User: The target is an EthD domain-containing protein from Dyadobacter: MFKITVIYPRTAEDDFNIGYYIDSHTPMIKELLGPYGLVKVDVEVGIAGAAPGSEPPYELICGIYFNDLVSLQTGMDAQGPTLIADVPNFTSVIPTMQISRVE

The starting nanobody, numbered sequentially rather than by an antibody scheme, is: DVQLVESGGGLVQAGGSLRLSCAASGFTFSDSPMYWGRQAPGKGREWVSGIEADGGTTAYASSVKGRFTISRDNAKNTLYLQMNNLKPEDTALYYCAKFEFKGGFRFYWGQGTQVTVSS

Computed backbone of the complex, before any changes:
Amino acid sequence: MFKITVIYPRTAEDDFNIGYYIDSHTPMIKELLGPYGLVKVDVEVGIAGAAPGSEPPYELICGIYFNDLVSLQTGMDAQGPTLIADVPNFTSVIPTMQISRVE
Amino acid sequence: DVQLVESGGGLVQAGGSLRLSCAASGFTFSDSPMYWGRQAPGKGREWVSGIEADGGTTAYASSVKGRFTISRDNAKNTLYLQMNNLKPEDTALYYCAKFEFKGGFRFYWGQGTQVTVSS
């Protein structure tokens, strides 16, 4: 199984719209990547950092899963640019992204 | 080779307007979503606006929504940002961007055009 991890760092100046992400952006991911063999989407909303009482370092972490790398690459080649075009609607932060094999 | 060249920046008083342009070459512009970003002095880079390939859907950061308008002319391979009611906090290096996924995440950035808003 293969995963795209998308991480939105928390910044003092950004007002991350979690509601939009859950209600609009997540359904868009499912709709656009579903035809390309999307397995699931995980959304993790930051609630705390590692130190007691600390703020989370990331506002939101999204996991996008595919059974094989070719499906992931084909789907992201076709739909990735459109999904990135939606990002300003919920954050001004440039996300950090990684492709991983899930063992 | 992807090339993105911004122009139209300058010094403007608060409340004023500027129109930025981005000349694109080295790829099929009409097939590519496009983006504007900015970087203020001493701060990280941020997204400002995005537009789909056909111009039908646009997105804006909350700090610029209602003041900035992204547009594109696919016949001229040019991306635009109309900036109205400019504020001192809009002072930044503005650059256009292109994203693609070709076996990995690839962002292309122009060199930028400086916008300075004086009070």

Nothing here is measured; all structures and effects on binding are a model's predictions.

In the binder, CDR1's Y35 hydrogen-bonds to the backbone of target P81 and touches I84 and A85, while CDR3's F101 lies against target Q73, M76, D77 and I99. Would the Y35W+F101I variant bind more weakly than the starting reference, or more strongly?

Reply: Far more weakly, the model predicts. The variant has no reliable pose, so its contacts are unknown. Tryptophan may crowd the target helix, or isoleucine may cover less surface than the ring it replaces.

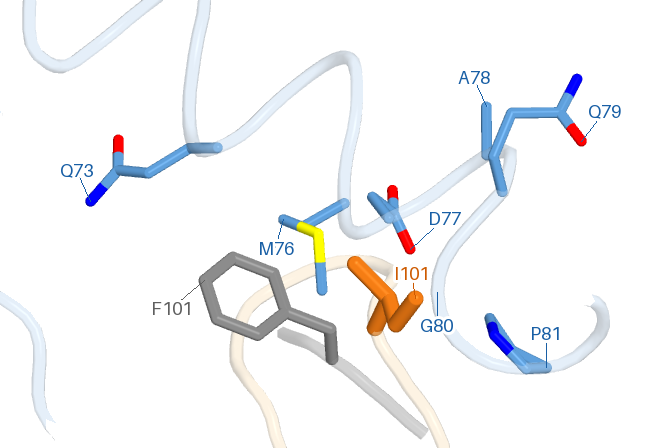
F101I is overlaid on the earlier design's pose near target Q73, M76 and D77, with the old side chain gray, the new one orange and target residues blue. Each close-up shows one of several predicted models, with close polar atoms joined by dashes; the description keeps to bonds found in a majority of the models.

User: A59 in the binder's CDR2 touches target P88 and N89. Is the A59Y variant a poorer binder than the reference?

Reply: Yes, it is predicted to be poorer, and it cannot be placed with confidence. Alanine's methyl group already reaches the target, so there is probably little room for a ring.

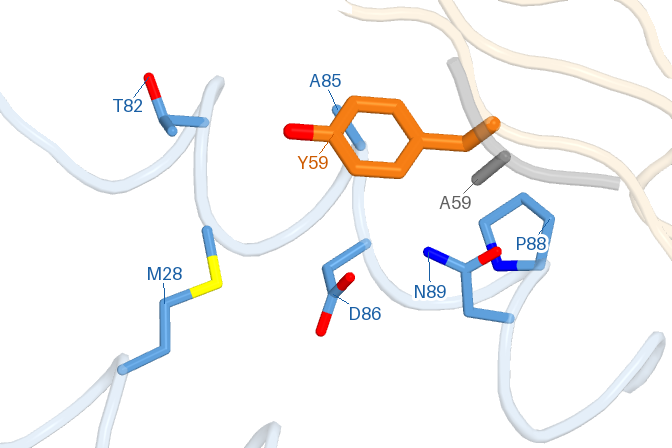
A59Y is shown with target D86, P88 and N89.

User: In CDR3, G103 grazes target Q73, and F105 rests against target I4, M97, Q98 and I99. Will the target be bound less tightly after G103L+F105N?

Reply: Yes, far less tightly in the prediction, with no dependable pose. Asparagine probably suits that largely hydrophobic strand surface poorly, and replacing glycine may strain the loop. The two effects cannot be separated.

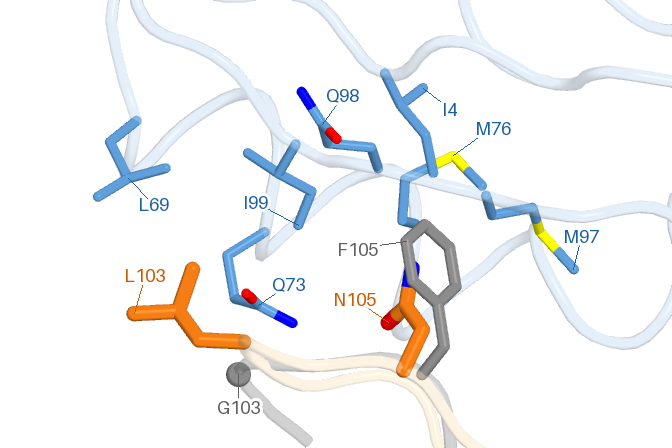
G103L+F105N is shown with target I4, Q73, M97 and I99.

User: Binder M34 has no lasting target contact, and E52 only brushes target T82. Is M34L+E52K affinity-enhancing, affinity-reducing or affinity-neutral?

Reply: Affinity-enhancing, as modelled, so this variant becomes the reference. L34 still makes no steady contact, while K52 settles against target T82. Removing a negative charge near target D86 could help, as could different packing within the binder, but neither change can take sole credit.

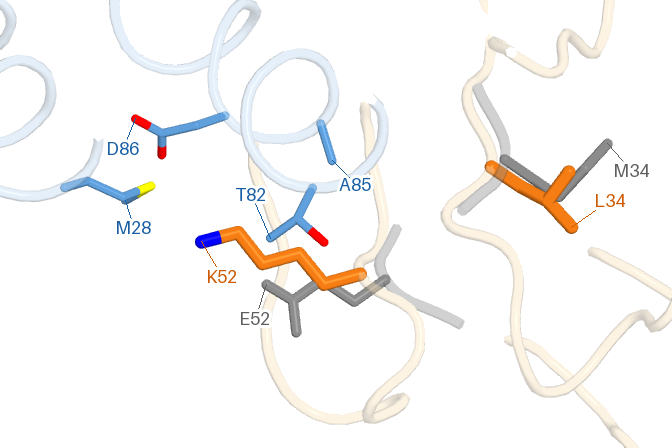
M34L+E52K is shown with target T82, A85 and D86.

User: P33 in CDR1 sits against target P81. Would the P33L variant bind more weakly than the reference, or more strongly?

Reply: Much more weakly, by prediction, and no trustworthy pose emerges. Proline probably both shapes the loop and fits compactly against the target's proline, which a longer, flexible leucine would struggle to do.

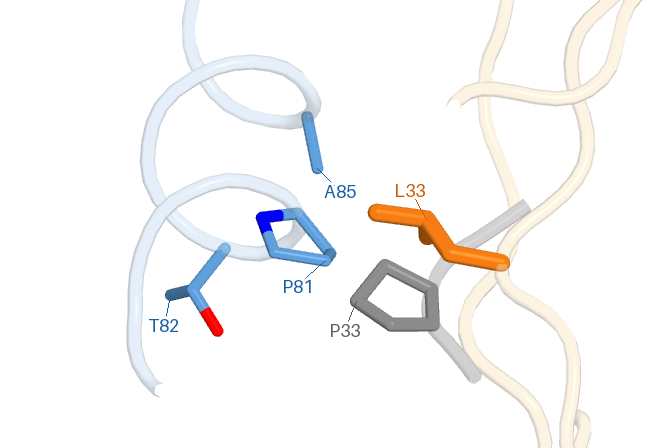
P33L is shown with target P81, T82 and A85.

User: Binder A53 makes no steady contact, and G103 just reaches target Q73. Is the A53V+G103D variant a poorer binder than the reference?

Reply: Yes, it is computed to be far poorer, and its placement is uncertain. The old contacts are too slight to explain this. CDR3 may need glycine's backbone freedom or tolerate a negative charge badly, though G103D is not isolated here.

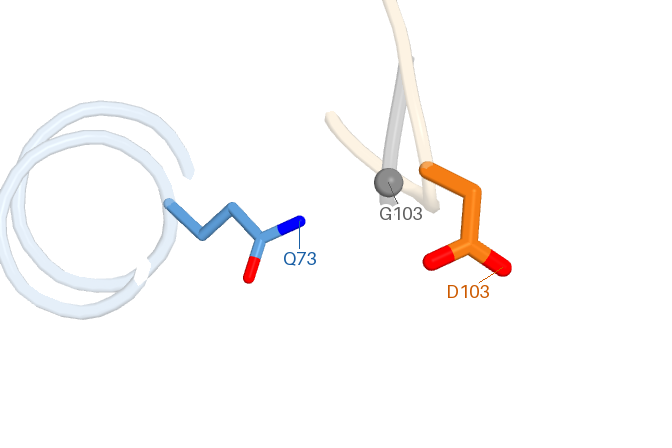
G103D is shown with target Q73.

User: Binder Y35 meets target P81, I84 and A85, and F107 in CDR3 touches target I84 and M97. Will the target be bound less tightly after Y35W+F107D?

Reply: Yes, the predicted binding is much looser. W35 touches the same residues, with its hydrogen bond moving to the backbone of target I84, which binder W47 now also reaches. D107 has no steady contact, binder F99 loses target G80 and P81, and binder F105 loses target Q98. A charge beside the hydrophobic patch, extra bulk at 35, or both may unsettle CDR3.

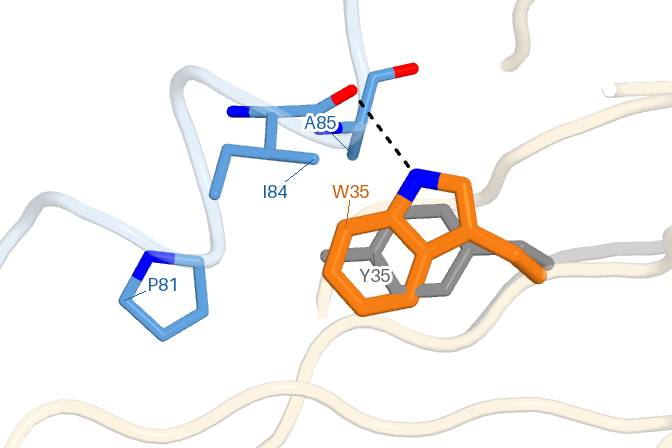
Y35W is shown with target P81, I84 and A85.

User: Binder A59 now touches target D86, P88 and N89, and binder F105 covers target I4, M97, Q98 and I99. Does A59S+F105W enhance affinity, reduce it or leave it unchanged?

Reply: It greatly reduces predicted affinity. S59 keeps those neighbours and adds a hydrogen bond to the backbone of target A85. W105 keeps target I4 and M97 and gains M76, but gives up Q98 and I99, while binder W109 loses target I94. The larger ring plausibly fits the strands less well, although serine may contribute.

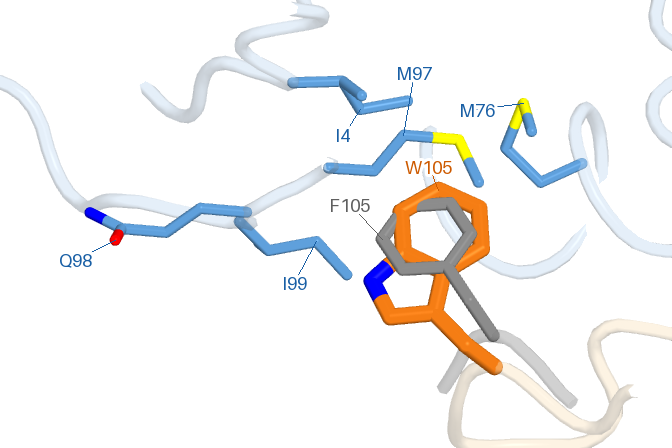
F105W is shown with target I4, M76, M97, Q98 and I99.

User: Binder Y35 hydrogen-bonds to the backbone of target P81 and leans on I84 and A85. Would the Y35I variant bind more weakly than the reference, or more strongly?

Reply: More strongly, the model predicts, and Y35I joins M34L+E52K in the reference. I35 keeps target I84 and A85 without the hydrogen bond. Binder P33 gains target T82, and binder E46 loses its hydrogen bond to target S92. A compact hydrophobic side chain seems to suit this nonpolar helix face better than a large ring.

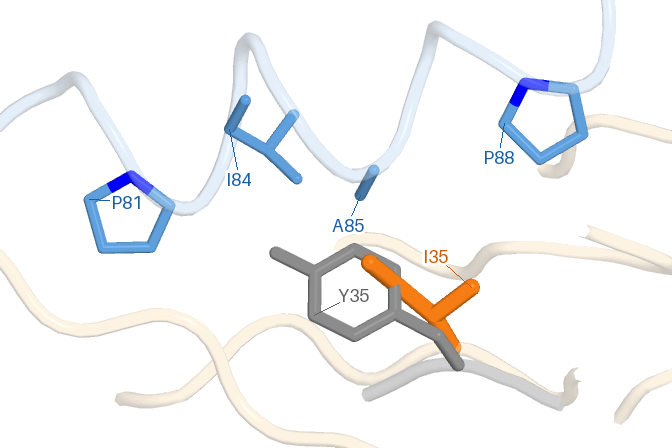
Y35I is shown with target P81, I84, A85 and P88.

User: T58 in CDR2 makes only glancing contact with target N89. Is the T58H variant a poorer binder than the reference?

Reply: No, it is predicted to be about equivalent, and the change is not kept. H58 also just skims target N89, suggesting that this position is too peripheral to matter much.

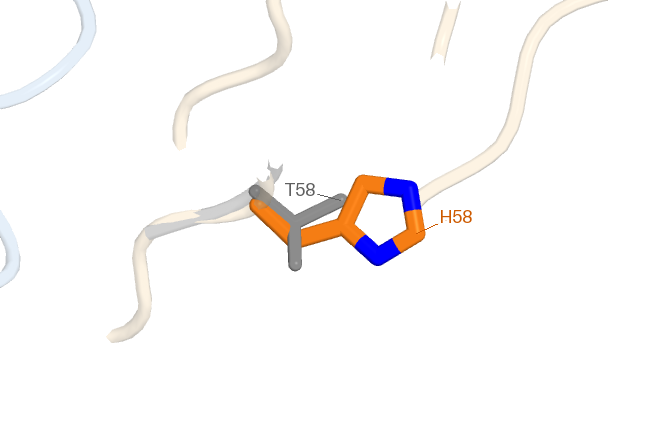
T58H is shown with no target residue close enough to draw.

User: Binder K52 rests on target T82. Will the target be bound less tightly after K52P?

Reply: Yes, far less tightly, as computed. P52 has no steady contact, binder A59 loses target D86, and binder Y60 loses a backbone hydrogen bond to target N89. These wider losses suggest that proline distorts CDR2, which may matter more than the T82 contact itself.

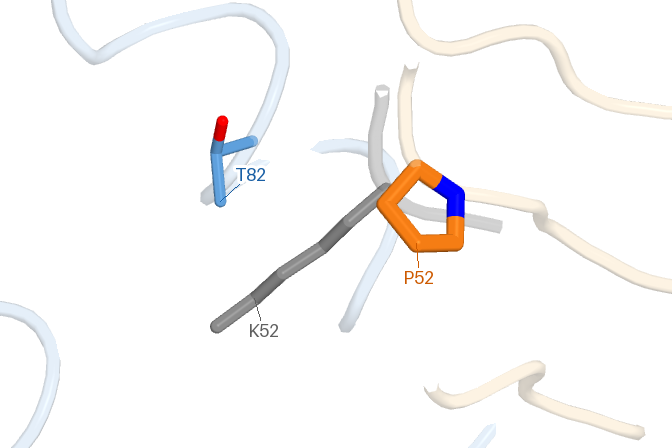
K52P is shown with target T82.

User: Binder A53 has no regular partner, while F107 touches target I84 and M97. How would you categorise A53V+F107Q: affinity-enhancing, affinity-reducing or affinity-neutral?

Reply: Roughly affinity-neutral in the prediction, so the reference stays. Neither new residue holds a contact, binder F99 loses target G80 and P81, and binder F105 loses target Q98. Those same losses occur with Y35W+F107D, so they alone do not explain that variant's drop. Valine's tolerance here also points to G103D as the likelier problem in A53V+G103D.

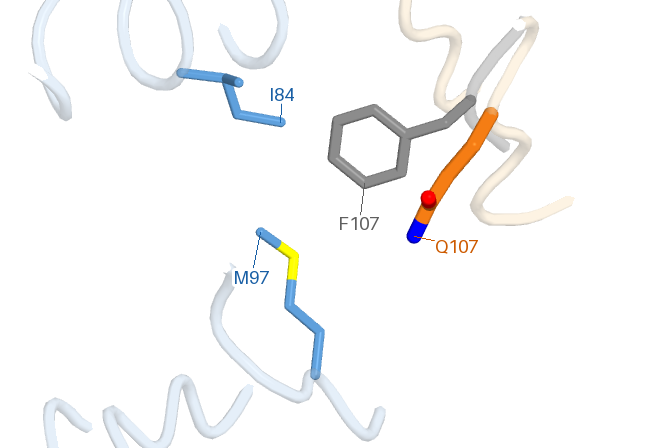
F107Q is shown with target I84 and M97.

User: F29 in CDR1 has no steady target contact, and K102 in CDR3 brushes target D77. Would the F29D+K102G variant bind more weakly than the reference, or more strongly?

Reply: It is expected to bind far more weakly, and it has no reliable pose. A phenylalanine at 29 commonly anchors CDR1 in the nanobody's core, so aspartate could disrupt the loop. K102G could also loosen CDR3 or remove an attraction to target D77.

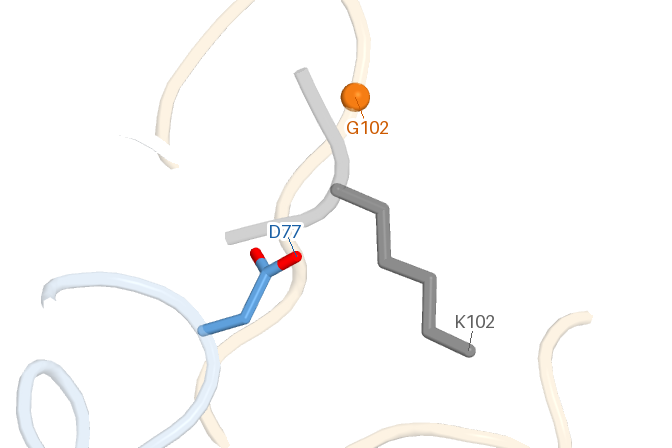
K102G is shown with target D77.

User: Binder I35 contacts target I84 and A85, and binder F107 contacts target I84 and M97. Is the I35Y+F107Q variant a poorer binder than the reference?

Reply: Yes, far poorer by prediction, with no convincing placement. It reverses the favorable Y35I, and both changes border target I84. Glutamine at 107 may be tolerable only while isoleucine holds position 35, although the earlier F107Q variant also carries A53V.

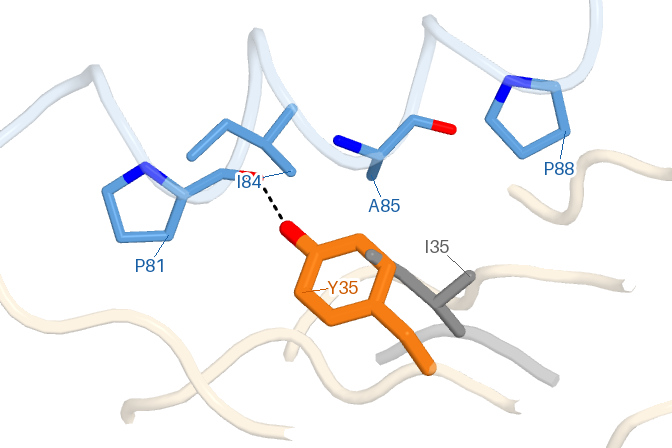
I35Y is shown with target P81, I84, A85 and P88.

User: Binder P33 touches target P81 and T82, and binder F101 nestles among target L72, Q73, M76, D77 and I99. Will the target be bound less tightly after P33K+F101H?

Reply: Yes, the modelled binding is much weaker, and the pose is too uncertain to give contacts. Both changes put polar side chains where nonpolar rings fit, so either could be responsible.

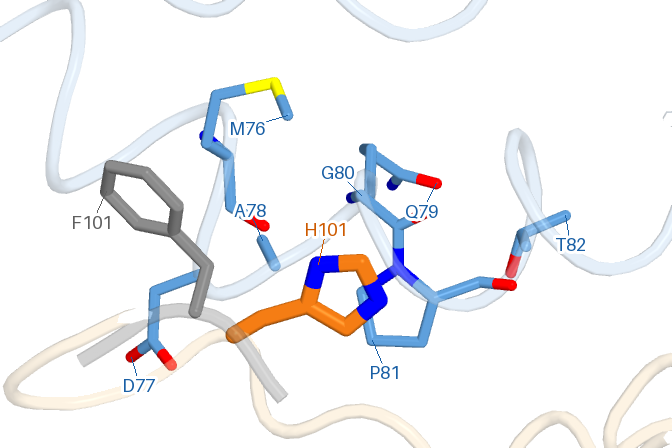
F101H is overlaid on the earlier design's pose near target M76, D77, G80 and P81.

User: F99 in CDR3 lies against target G80, P81 and I84. Is F99Y affinity-enhancing, affinity-reducing or affinity-neutral?

Reply: Affinity-reducing, according to the prediction. Y99 touches the same residues, so the contacts do not explain the loss. Its hydroxyl may be partly buried without a hydrogen-bond partner.

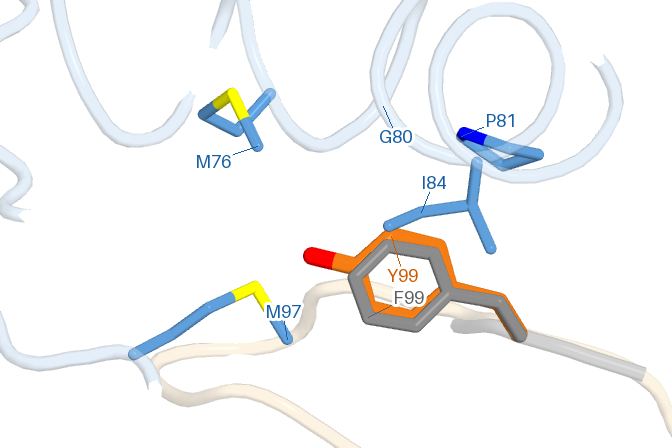
F99Y is shown with target G80, P81 and I84.

User: Binder P33 meets target P81 and T82, while D54 in CDR2 makes no lasting contact. Would the P33V+D54N variant bind more weakly than the reference, or more strongly?

Reply: More weakly, as modelled. V33 keeps target P81 but loses T82, and N54 has no steady partner. Binder A59 loses target N89, while binder E46 regains its hydrogen bond to target S92. Given P33L, losing proline is the likelier cause, though D54N cannot be excluded.

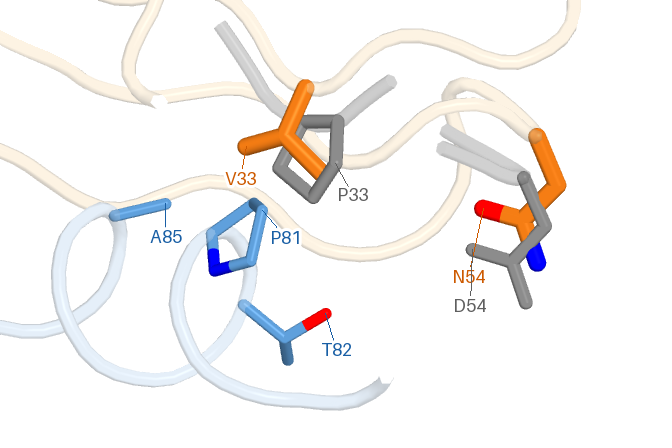
P33V+D54N is shown with target P81, T82 and A85.

User: D31 in CDR1 has no steady target contact, and binder K52 touches target T82. Is the D31K+K52N variant a poorer binder than the reference?

Reply: No, it is predicted to be a better binder, and it becomes the reference. Neither K31 nor N52 holds a target contact, so direct contacts do not explain the gain, and lysine's contact with T82 appears dispensable. A more positive CDR1 might suit the acidic target, or asparagine might favor CDR2's shape, but neither change is isolated.

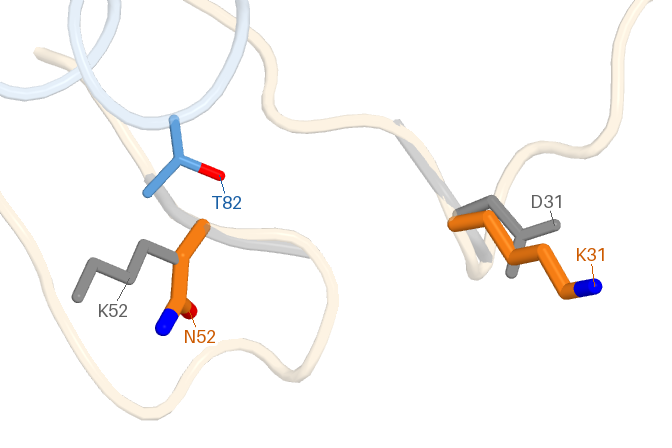
D31K+K52N is shown with target T82.

User: Which design is best overall, and what does this target want from a binder?

Reply: The best carries D31K+M34L+Y35I+E52N relative to the start and is predicted to bind far better, with moderate confidence in its modelled interface. Its sequence is: DVQLVESGGGLVQAGGSLRLSCAASGFTFSKSPLIWGRQAPGKGREWVSGINADGGTTAYASSVKGRFTISRDNAKNTLYLQMNNLKPEDTALYYCAKFEFKGGFRFYWGQGTQVTVSS

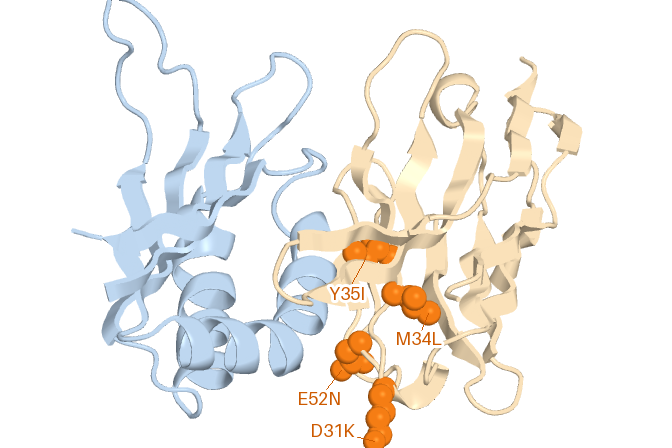
The whole final complex is shown with the target pale blue, the binder pale orange and the side chains that differ from the start as orange spheres.

The predictions favor CDR3 phenylalanines spread over the target's helices and strands: F99 on target G80, P81 and I84, F101 around target M76, and F105 on target I4 and M97 to I99. Binder F107 adds contact with target I84 and M97, but appears replaceable in some settings.

Along the target's stretch from P81 to N89, they favor compact binder residues: proline at 33, isoleucine at 35 and alanine at 59. The framework also contributes, though no variant probes it. Binder W47 covers target V87, P88, S92 and I94 and forms a backbone hydrogen bond with S92, while binder R45, E46 and Y60 meet target I94, S92 and N89, respectively. Variants that replace the binder's acidic residues at 31 and 52 are also favored, for less certain reasons.

The predictions argue against leucine at binder position 33, large rings at 35 or 59, proline at 52 and a hydroxyl on the ring at 99. On evidence from paired changes only, they also discourage replacing binder F101, G103 or F105, or placing aspartate at 29 or 107. Overall, they favor a close nonpolar fit and preserved loop shapes over added bulk or extra hydrogen bonds.